Notes on a designed minibinder for a bacterial Dabb family protein

The target was a Dabb family protein from bacteria, possibly one domain of a longer chain. The family is named for its dimeric alpha-beta barrel fold. Every structure described here was computed, and so was every verdict on binding, which was judged from the predicted interfaces; nothing was measured.

Target sequence: MPIRHLVLLKFKPEVSAQQQAELEHAFCALQDAIADVISLEWGRNNSPEGLVKGFTHCFNLTFADDTGRARYLPHPVHQAFVAQLKPALDDVLVFDYTV

The starting design was a 94-residue helical minibinder.

Starting design: SEREVRRLTRMAERYGPRGAKIFILAVADALREQGLTPEEERELERILRELERGGDPFEVMLKMRDFVRRIMATPAGRERARRARASAASASAI

Predicted complex (target, then binder):
């Protein structure tokens, strides 16, 4: 059963728009580099309510099943990306569910 | 092929030449952290040498992707992934 993997990002205030764009591109490239990523879509937060809590980005990845997610997590391309992303973040929220 | 041209175009638009070099080096570091066989290390070194000699970063990025796919499919690669998953205790997955 497909799994949705939602990742909400809160960047440190010193991270520039250019640095964010580079990380956005790197995240998007995971779908080209890791076969288990069936699809990836993302956007910047445009909610009109005052409930954003500083999270500016959401990435939504799809895996075919929990085995695909299990291969994604230790994948060296994913680990390389996480090593680049984590130092730029103040916080991250991850929410997974089965479709 | 048409499909390969489209992939290279998307990668070029997403990464740029500088970004492609950073990706290649970061993946190499991640692979070495997981541990490589001597044969895998030699092939990785050949890929990195192509980049150092001025090879097209996008072509080298595709070679790196194909290399990772190949070695992750081997018994040694599957065992490395199992160990990495087991040791990824409380680290949140992104």
């Amino acid at each position: 059963m497909p799994i949705r993997h939602l990742v909400l990002l809160k960047f440190k205030p010193e991270v520039s728009a250019q640095q964010q764009a580079e990380l956005e591109h790197a995240f998007c490239a995971l779908q080209d580099a890791i076969a288990d990523v069936i699809s990836l879509e993302w956007g910047r937060n445009n909610s009109p309510e005052g409930l954003v809590k500083g999270f500016t980005h959401c990435f939504n990845l799809t895996f075919a099943d929990d085995t695909g997610r299990a291969r994604y997590l230790p994948h060296p391309v994913h680990q390389a990306f996480v090593a680049q992303l984590k130092p730029a973040l103040d916080d991250v929220l991850v929410f997974d569910y089965t479709v | 092929s048409e499909r390969e041209v489209r992939r290279l175009t998307r990668m070029a638009e997403r990464y740029g030449p500088r970004g492609a070099k950073i990706f290649i080096l970061a993946v190499a570091d991640a692979l070495r952290e997981q541990g490589l066989t001597p044969e895998e290390e030699r092939e990785l070194e050949r890929i990195l040498r192509e980049l150092e000699r001025g090879g097209d970063p996008f072509e080298v990025m595709l070679k790196m992707r194909d290399f990772v796919r190949r070695i992750m499919a081997t018994p040694a690669g599957r065992e490395r992934a199992r160990r990495a998953r087991a040791s990824a205790a409380s680290a949140s997955a992104i």

In its predicted pose, the binder's first two helices lay against two helices of the target. On helix 1, R10 and R14 formed salt bridges with the target's D32, and the side chain of R7 hydrogen-bonded to the backbone of D32. At the start of helix 2, R18 paired with the target's E22. Further along that helix the surface turned nonpolar: F23 and V27 packed on V77, A26 on A80, A30 on P76 and A80, and L31 on P76. Q34, near the helix's end, hydrogen-bonded to Q79 and to the backbone of P74. From helix 4, V68 and M72 covered P76, while R65 lay on A33. The C-terminal residue, I94, reached the target's sheet, with backbone hydrogen bonds to H5 and Y72 and its side chain among F27, V82, L85, K86 and V92.

The first variant carried R18Q and A93G. Together they were predicted to leave binding about unchanged, and the template stayed as it was. R18 had paired with the target's E22, and A93, in the C-terminal tail, had made only light contact with H5, L73 and V94. Glutamine has no charge to offer E22, but the variant's pose was too uncertain to show what either new residue did.

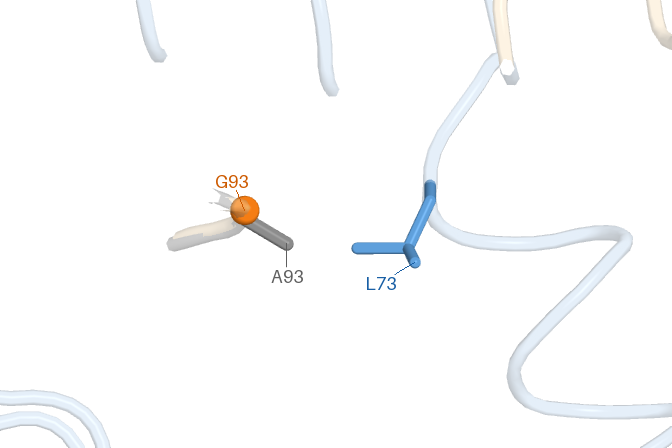
Close-up of A93G, with the target's L73 drawn; the old side chain is gray, the new one orange and the target's residue blue. Throughout, dashed lines are the polar contacts of just the one model drawn; the discussion ignores those that don't recur across predictions.

R65W and I94V came next. The pair was predicted to improve binding and became the new template. On helix 4, R65 had packed on the target's A33; W65 kept that contact and added V77. At the C-terminus, V94 kept the backbone hydrogen bonds to H5 and Y72 and still packed on F27 and L85, gaining V7 but giving up V82, K86 and V92. F23 also picked up A80, F81 and Q84. A broad aromatic ring probably suits the nonpolar A33 and V77 better than a charged chain, though the two replacements were not separated.

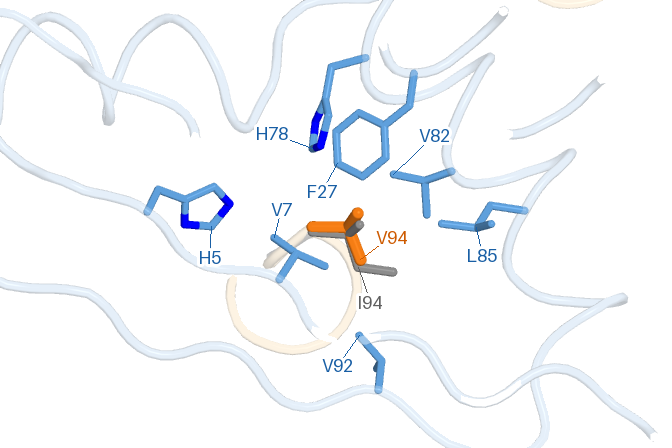
Close-up of I94V, with the target's H5, V7, F27, H78, V82, L85 and V92 drawn.

The next variant combined F23Y on helix 2 with V68A on helix 4. It was predicted to impair binding severely, so the template was kept. F23 had sat among the target's V77, A80, F81 and Q84, and V68 had packed on P76. The new pose was not reliable enough to read contacts from. Tyrosine brings a polar hydroxyl into a largely nonpolar site and alanine fills less space, so either could have contributed.

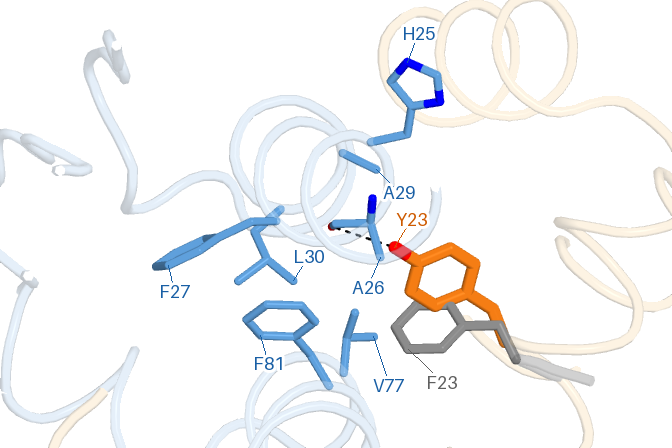
Close-up of F23Y, with the target's H25, A26, F27, A29, L30, V77 and F81 drawn.

V68N was then paired with A81G on helix 5. Binding was again predicted to be impaired by a large margin, and the template did not change. V68 had covered the target's P76, whereas A81 had only grazed P74. Asparagine is polar and a poor match for proline's nonpolar ring, which may explain much of the loss, but no dependable pose was available to confirm it, and A81G could have added to the harm.

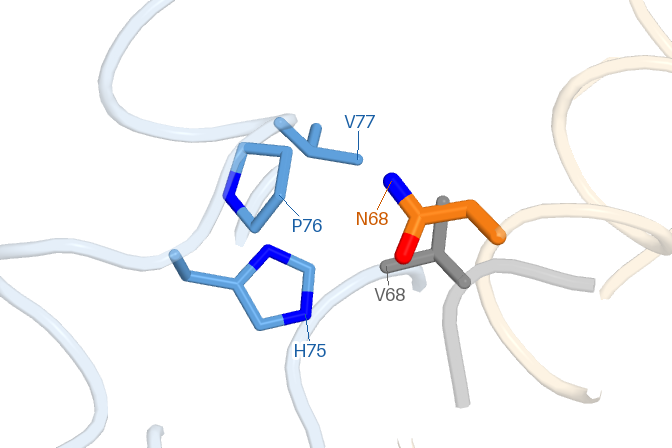
Close-up of V68N, with the target's H75, P76 and V77 drawn.

A26V, on helix 2, and V94A, at the C-terminus, were tried together. The pair was predicted to impair binding, and the template stood. V26 still packed on the target's A80 and added Q84. A94 kept its backbone hydrogen bond to Y72 and formed one to H78, but lost the one to H5 along with its packing on V7, F27 and L85. Alanine's smaller side chain probably left that pocket underfilled, although A26V cannot be cleared of blame.

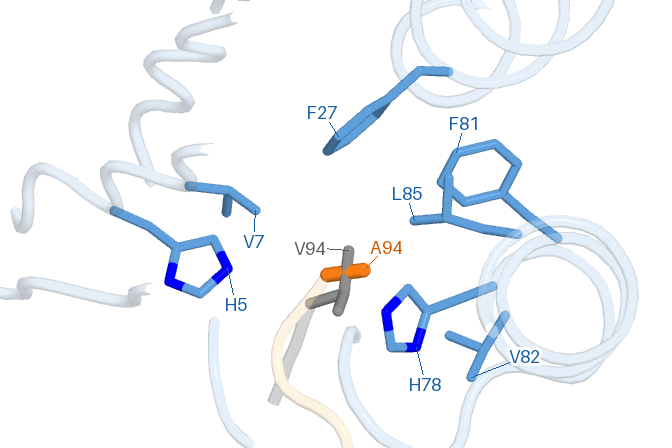
Close-up of V94A, with the target's H5, V7, F27, H78, F81, V82 and L85 drawn.

Another variant placed charges on helix 2, with F23E and L31K. Binding was predicted to be much impaired, and the template remained in place. F23 had packed on the target's V77, A80, F81 and Q84, and L31 on P76. Charged side chains are costly to bury against nonpolar residues, which is the likely reason, though the pose was too unsure to show where they went and the two effects cannot be divided.

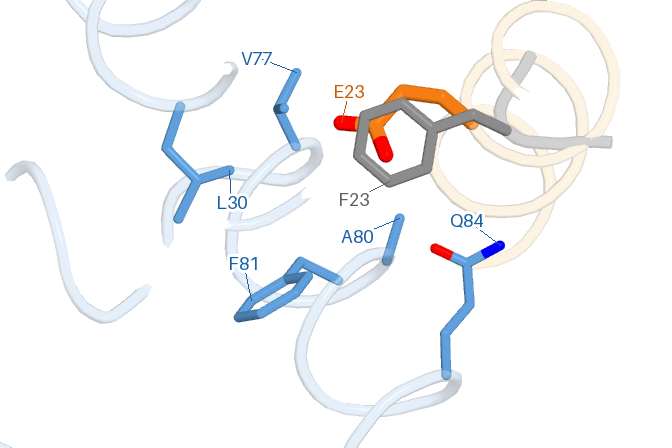
Close-up of F23E, with the variant laid onto the earlier design's pose and the target's L30, V77, A80, F81 and Q84 drawn.

Q34M was tested alone. It was predicted to improve binding by a large margin, and it entered the template. Q34 had hydrogen-bonded to the target's Q79 and to the backbone of P74; M34 gave up both and made only light contact with P76. Elsewhere, R14 gained a backbone hydrogen bond to H25, while W65 exchanged V77 for D32. A nonpolar side chain may simply be more at ease beside P76, but the listed contacts do not account for so large a gain.

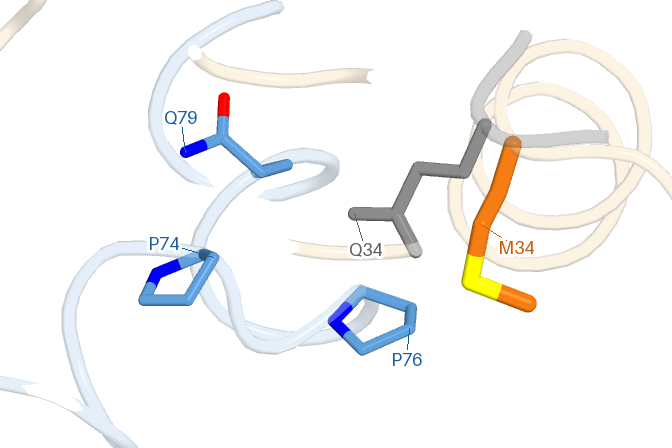
Close-up of Q34M, with the target's P74, P76 and Q79 drawn.

A26L and R85H followed, on helices 2 and 5. Predicted binding was essentially level, so the template was left alone. L26 packed on the target's A80 and Q84 just as A26 had. H85 kept R85's packing on L73 and P74 and hydrogen-bonded to Q79. Against that, R18 lost its salt bridge with E22, and A30 lost A80. These gains and losses may have roughly cancelled.

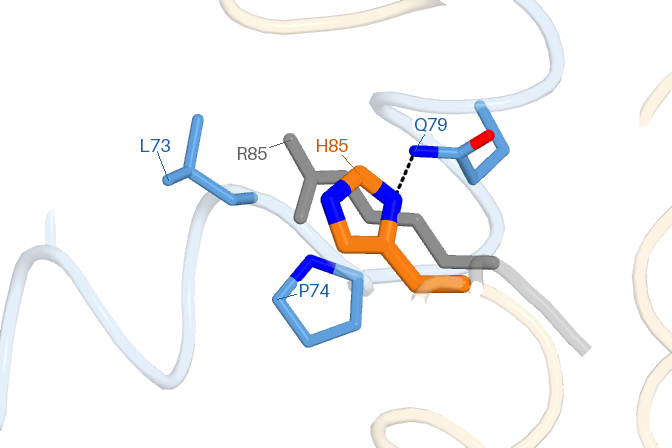
Close-up of R85H, with the target's L73, P74 and Q79 drawn.

R85H was tried again, this time with Y15L on helix 1. This pair was predicted to improve binding and was carried forward. L15 packed on the target's A26 and A29, as Y15 had, while H85 stayed on L73 and P74 without touching Q79. M11 newly reached A33, and W65 regained V77. Leucine, being wholly nonpolar, may suit the two alanines better than tyrosine, but R85H was present too, so the credit stays shared.

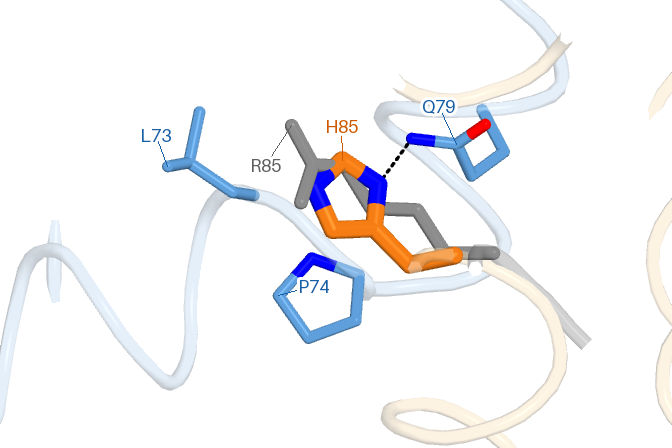
Close-up of R85H, made alongside Y15L, with the target's L73, P74 and Q79 drawn.

The following variant had R7Y on helix 1 and S92L in the C-terminal tail. It was predicted to impair binding, and the template held. Y7 still packed on the target's D32, but without arginine's positive charge to answer the aspartate, a plausible cost. L92 packed on V82, K86 and V92, where S92 had only brushed V82. Those added contacts did not rescue the variant, and M11, R14 and L15 all lost packing on A33 or A29.

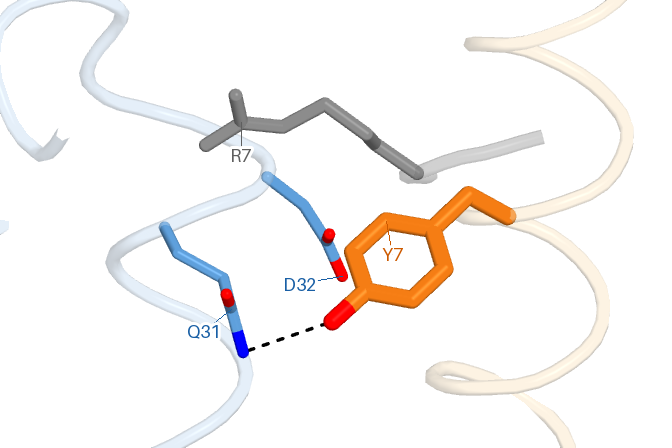
Close-up of R7Y, with the old binder laid onto the new pose and the target's Q31 and D32 drawn.

H85N and A89Y were introduced together. Binding was predicted to stay about the same, and the template was retained. N85 kept the packing on the target's P74, lost L73 and hydrogen-bonded to Q79. Residue 89, in the tail, had no steady contact with the target as either alanine or tyrosine. Exchanging some packing for a hydrogen bond seems to have been close to neutral.

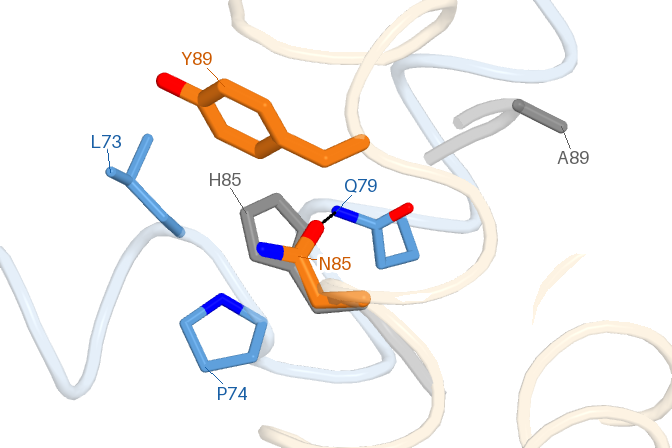
Close-up of H85N and A89Y, with the target's L73, P74 and Q79 drawn.

R7G and R10Q altered two arginines on helix 1. The variant was predicted to impair binding, and the template was not replaced. R7 had packed on the target's D32 and R10 had formed a salt bridge with it; G7 made only slight contact with A29 and D32, and Q10 had no lasting contact. R3 formed a new salt bridge with D32, yet R14 lost C28 and A29. Removing two positive charges near an aspartate probably weakened the attraction there, though which loss mattered more is unknown.

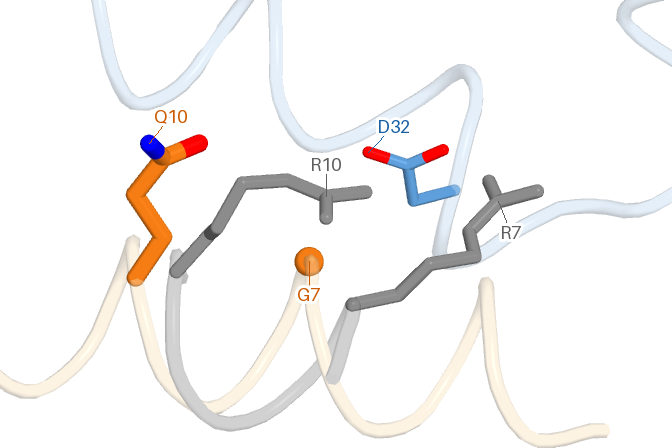
Close-up of R7G and R10Q, with the old binder laid onto the new pose and the target's D32 drawn.

R18H and S92I made up another variant. It was predicted to bind about as well as the template, which was kept. H18 lost the salt bridge with the target's E22 and found no stable partner. I92 packed on K86, and M11 gained A29. The new nonpolar contacts may have offset the lost charge pair.

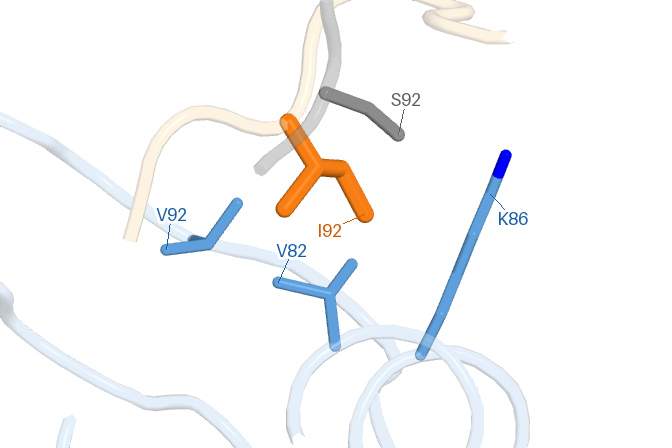
Close-up of S92I, with the target's V82, K86 and V92 drawn.

D66R, on helix 4, was joined by S92A in the tail. The two were predicted to improve binding and became part of the template. Residue 66 had no steady contact with the target before or after, and A92 only skimmed H78 and V82. Other changes were mixed: M11 reached D32 and I22 reached Q84, while W65 lost V77. The contacts do not explain the gain.

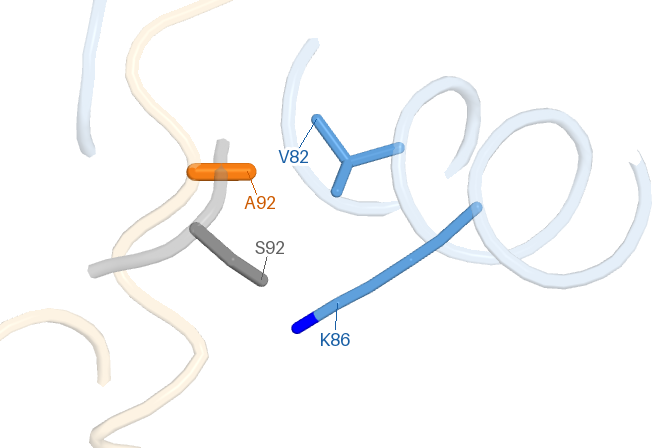
Close-up of S92A, with the target's V82 and K86 drawn.

V68I was made by itself. It was predicted to impair binding, so the template kept its valine. V68 had packed firmly on the target's P76; I68 made only glancing contact with H75, P76 and V77. The larger side chain probably fits this spot less well.

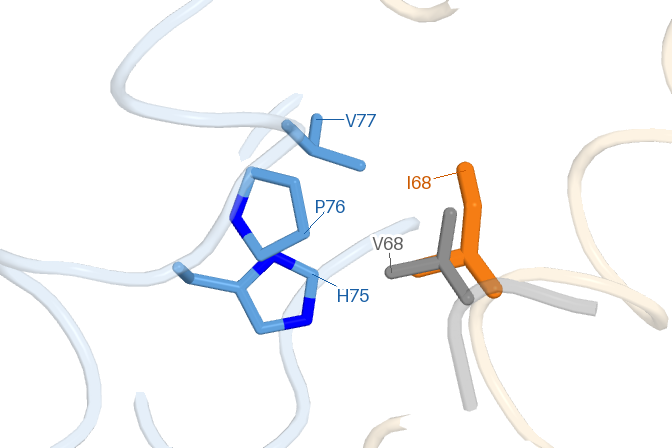
Close-up of V68I, with the target's H75, P76 and V77 drawn.

L8F, on helix 1, and A30V, on helix 2, were then combined. The pair was predicted to improve binding and was adopted. Residue 8 had no steady contact with the target either way. V30 packed on P76, Q79 and A80, the same residues A30 had touched. Valine may cover that nonpolar surface more fully, but L8F was not tested apart from it.

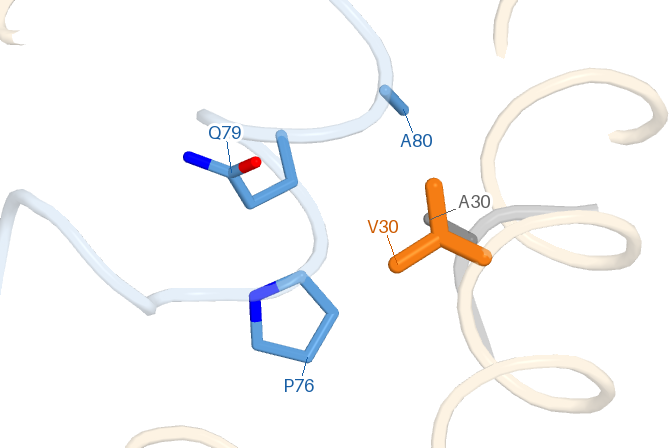
Close-up of A30V, with the target's P76, Q79 and A80 drawn.

That variant was the overall best, predicted to bind far better than the starting design. It carried L8F, Y15L, A30V, Q34M, R65W, D66R, R85H, S92A and I94V.

Final design: SEREVRRFTRMAERLGPRGAKIFILAVADVLREMGLTPEEERELERILRELERGGDPFEVMLKMWRFVRRIMATPAGRERARRAHASAASAAAV

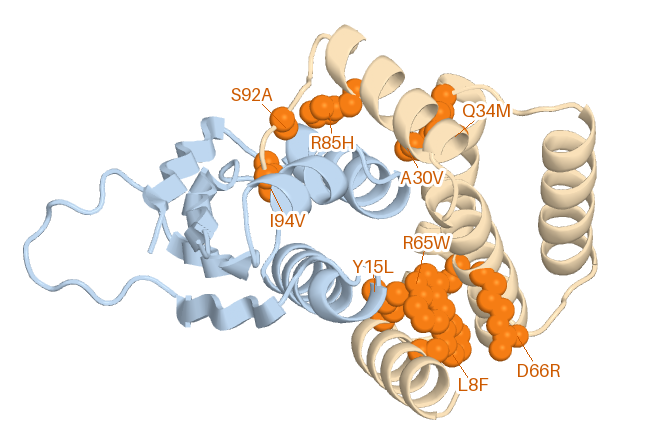
The whole final complex, with the target pale blue, the binder pale orange and the side chains that differ from the start shown as orange spheres.

For this target, the predictions favored a nonpolar center framed by positive charge. The center was the target's P76, V77 and A80, met by F23, A26, V27, V30 and L31 on helix 2 and by V68 and M72 on helix 4. Position 23 appeared to want a plain phenyl ring, since tyrosine and glutamate both appeared in much weaker variants, though never alone. Position 68 favored valine: isoleucine by itself was worse, and alanine and asparagine came within poor pairs. Position 34 favored methionine over glutamine, the clearest single gain. Lysine at 31 is best avoided, with the caution that it was tested only beside F23E.

Around D32, arginines at 7 and 10 were favored, although their replacements always came in pairs. The pairing of R18 with E22 looked less essential, since variants with glutamine or histidine there held level. At the C-terminus, valine at 94 did well, while alanine appeared in a weaker pair. Leucine at 15, tryptophan at 65 and valine at 30 belonged to improved pairs, so their separate worth is unproven. Position 85 seemed tolerant, as histidine and asparagine each appeared in a level variant. Overall, the predictions favored matching side chains to their surroundings over adding contacts: L92 gained several in a weaker variant, while M34 lost two hydrogen bonds in a much stronger one.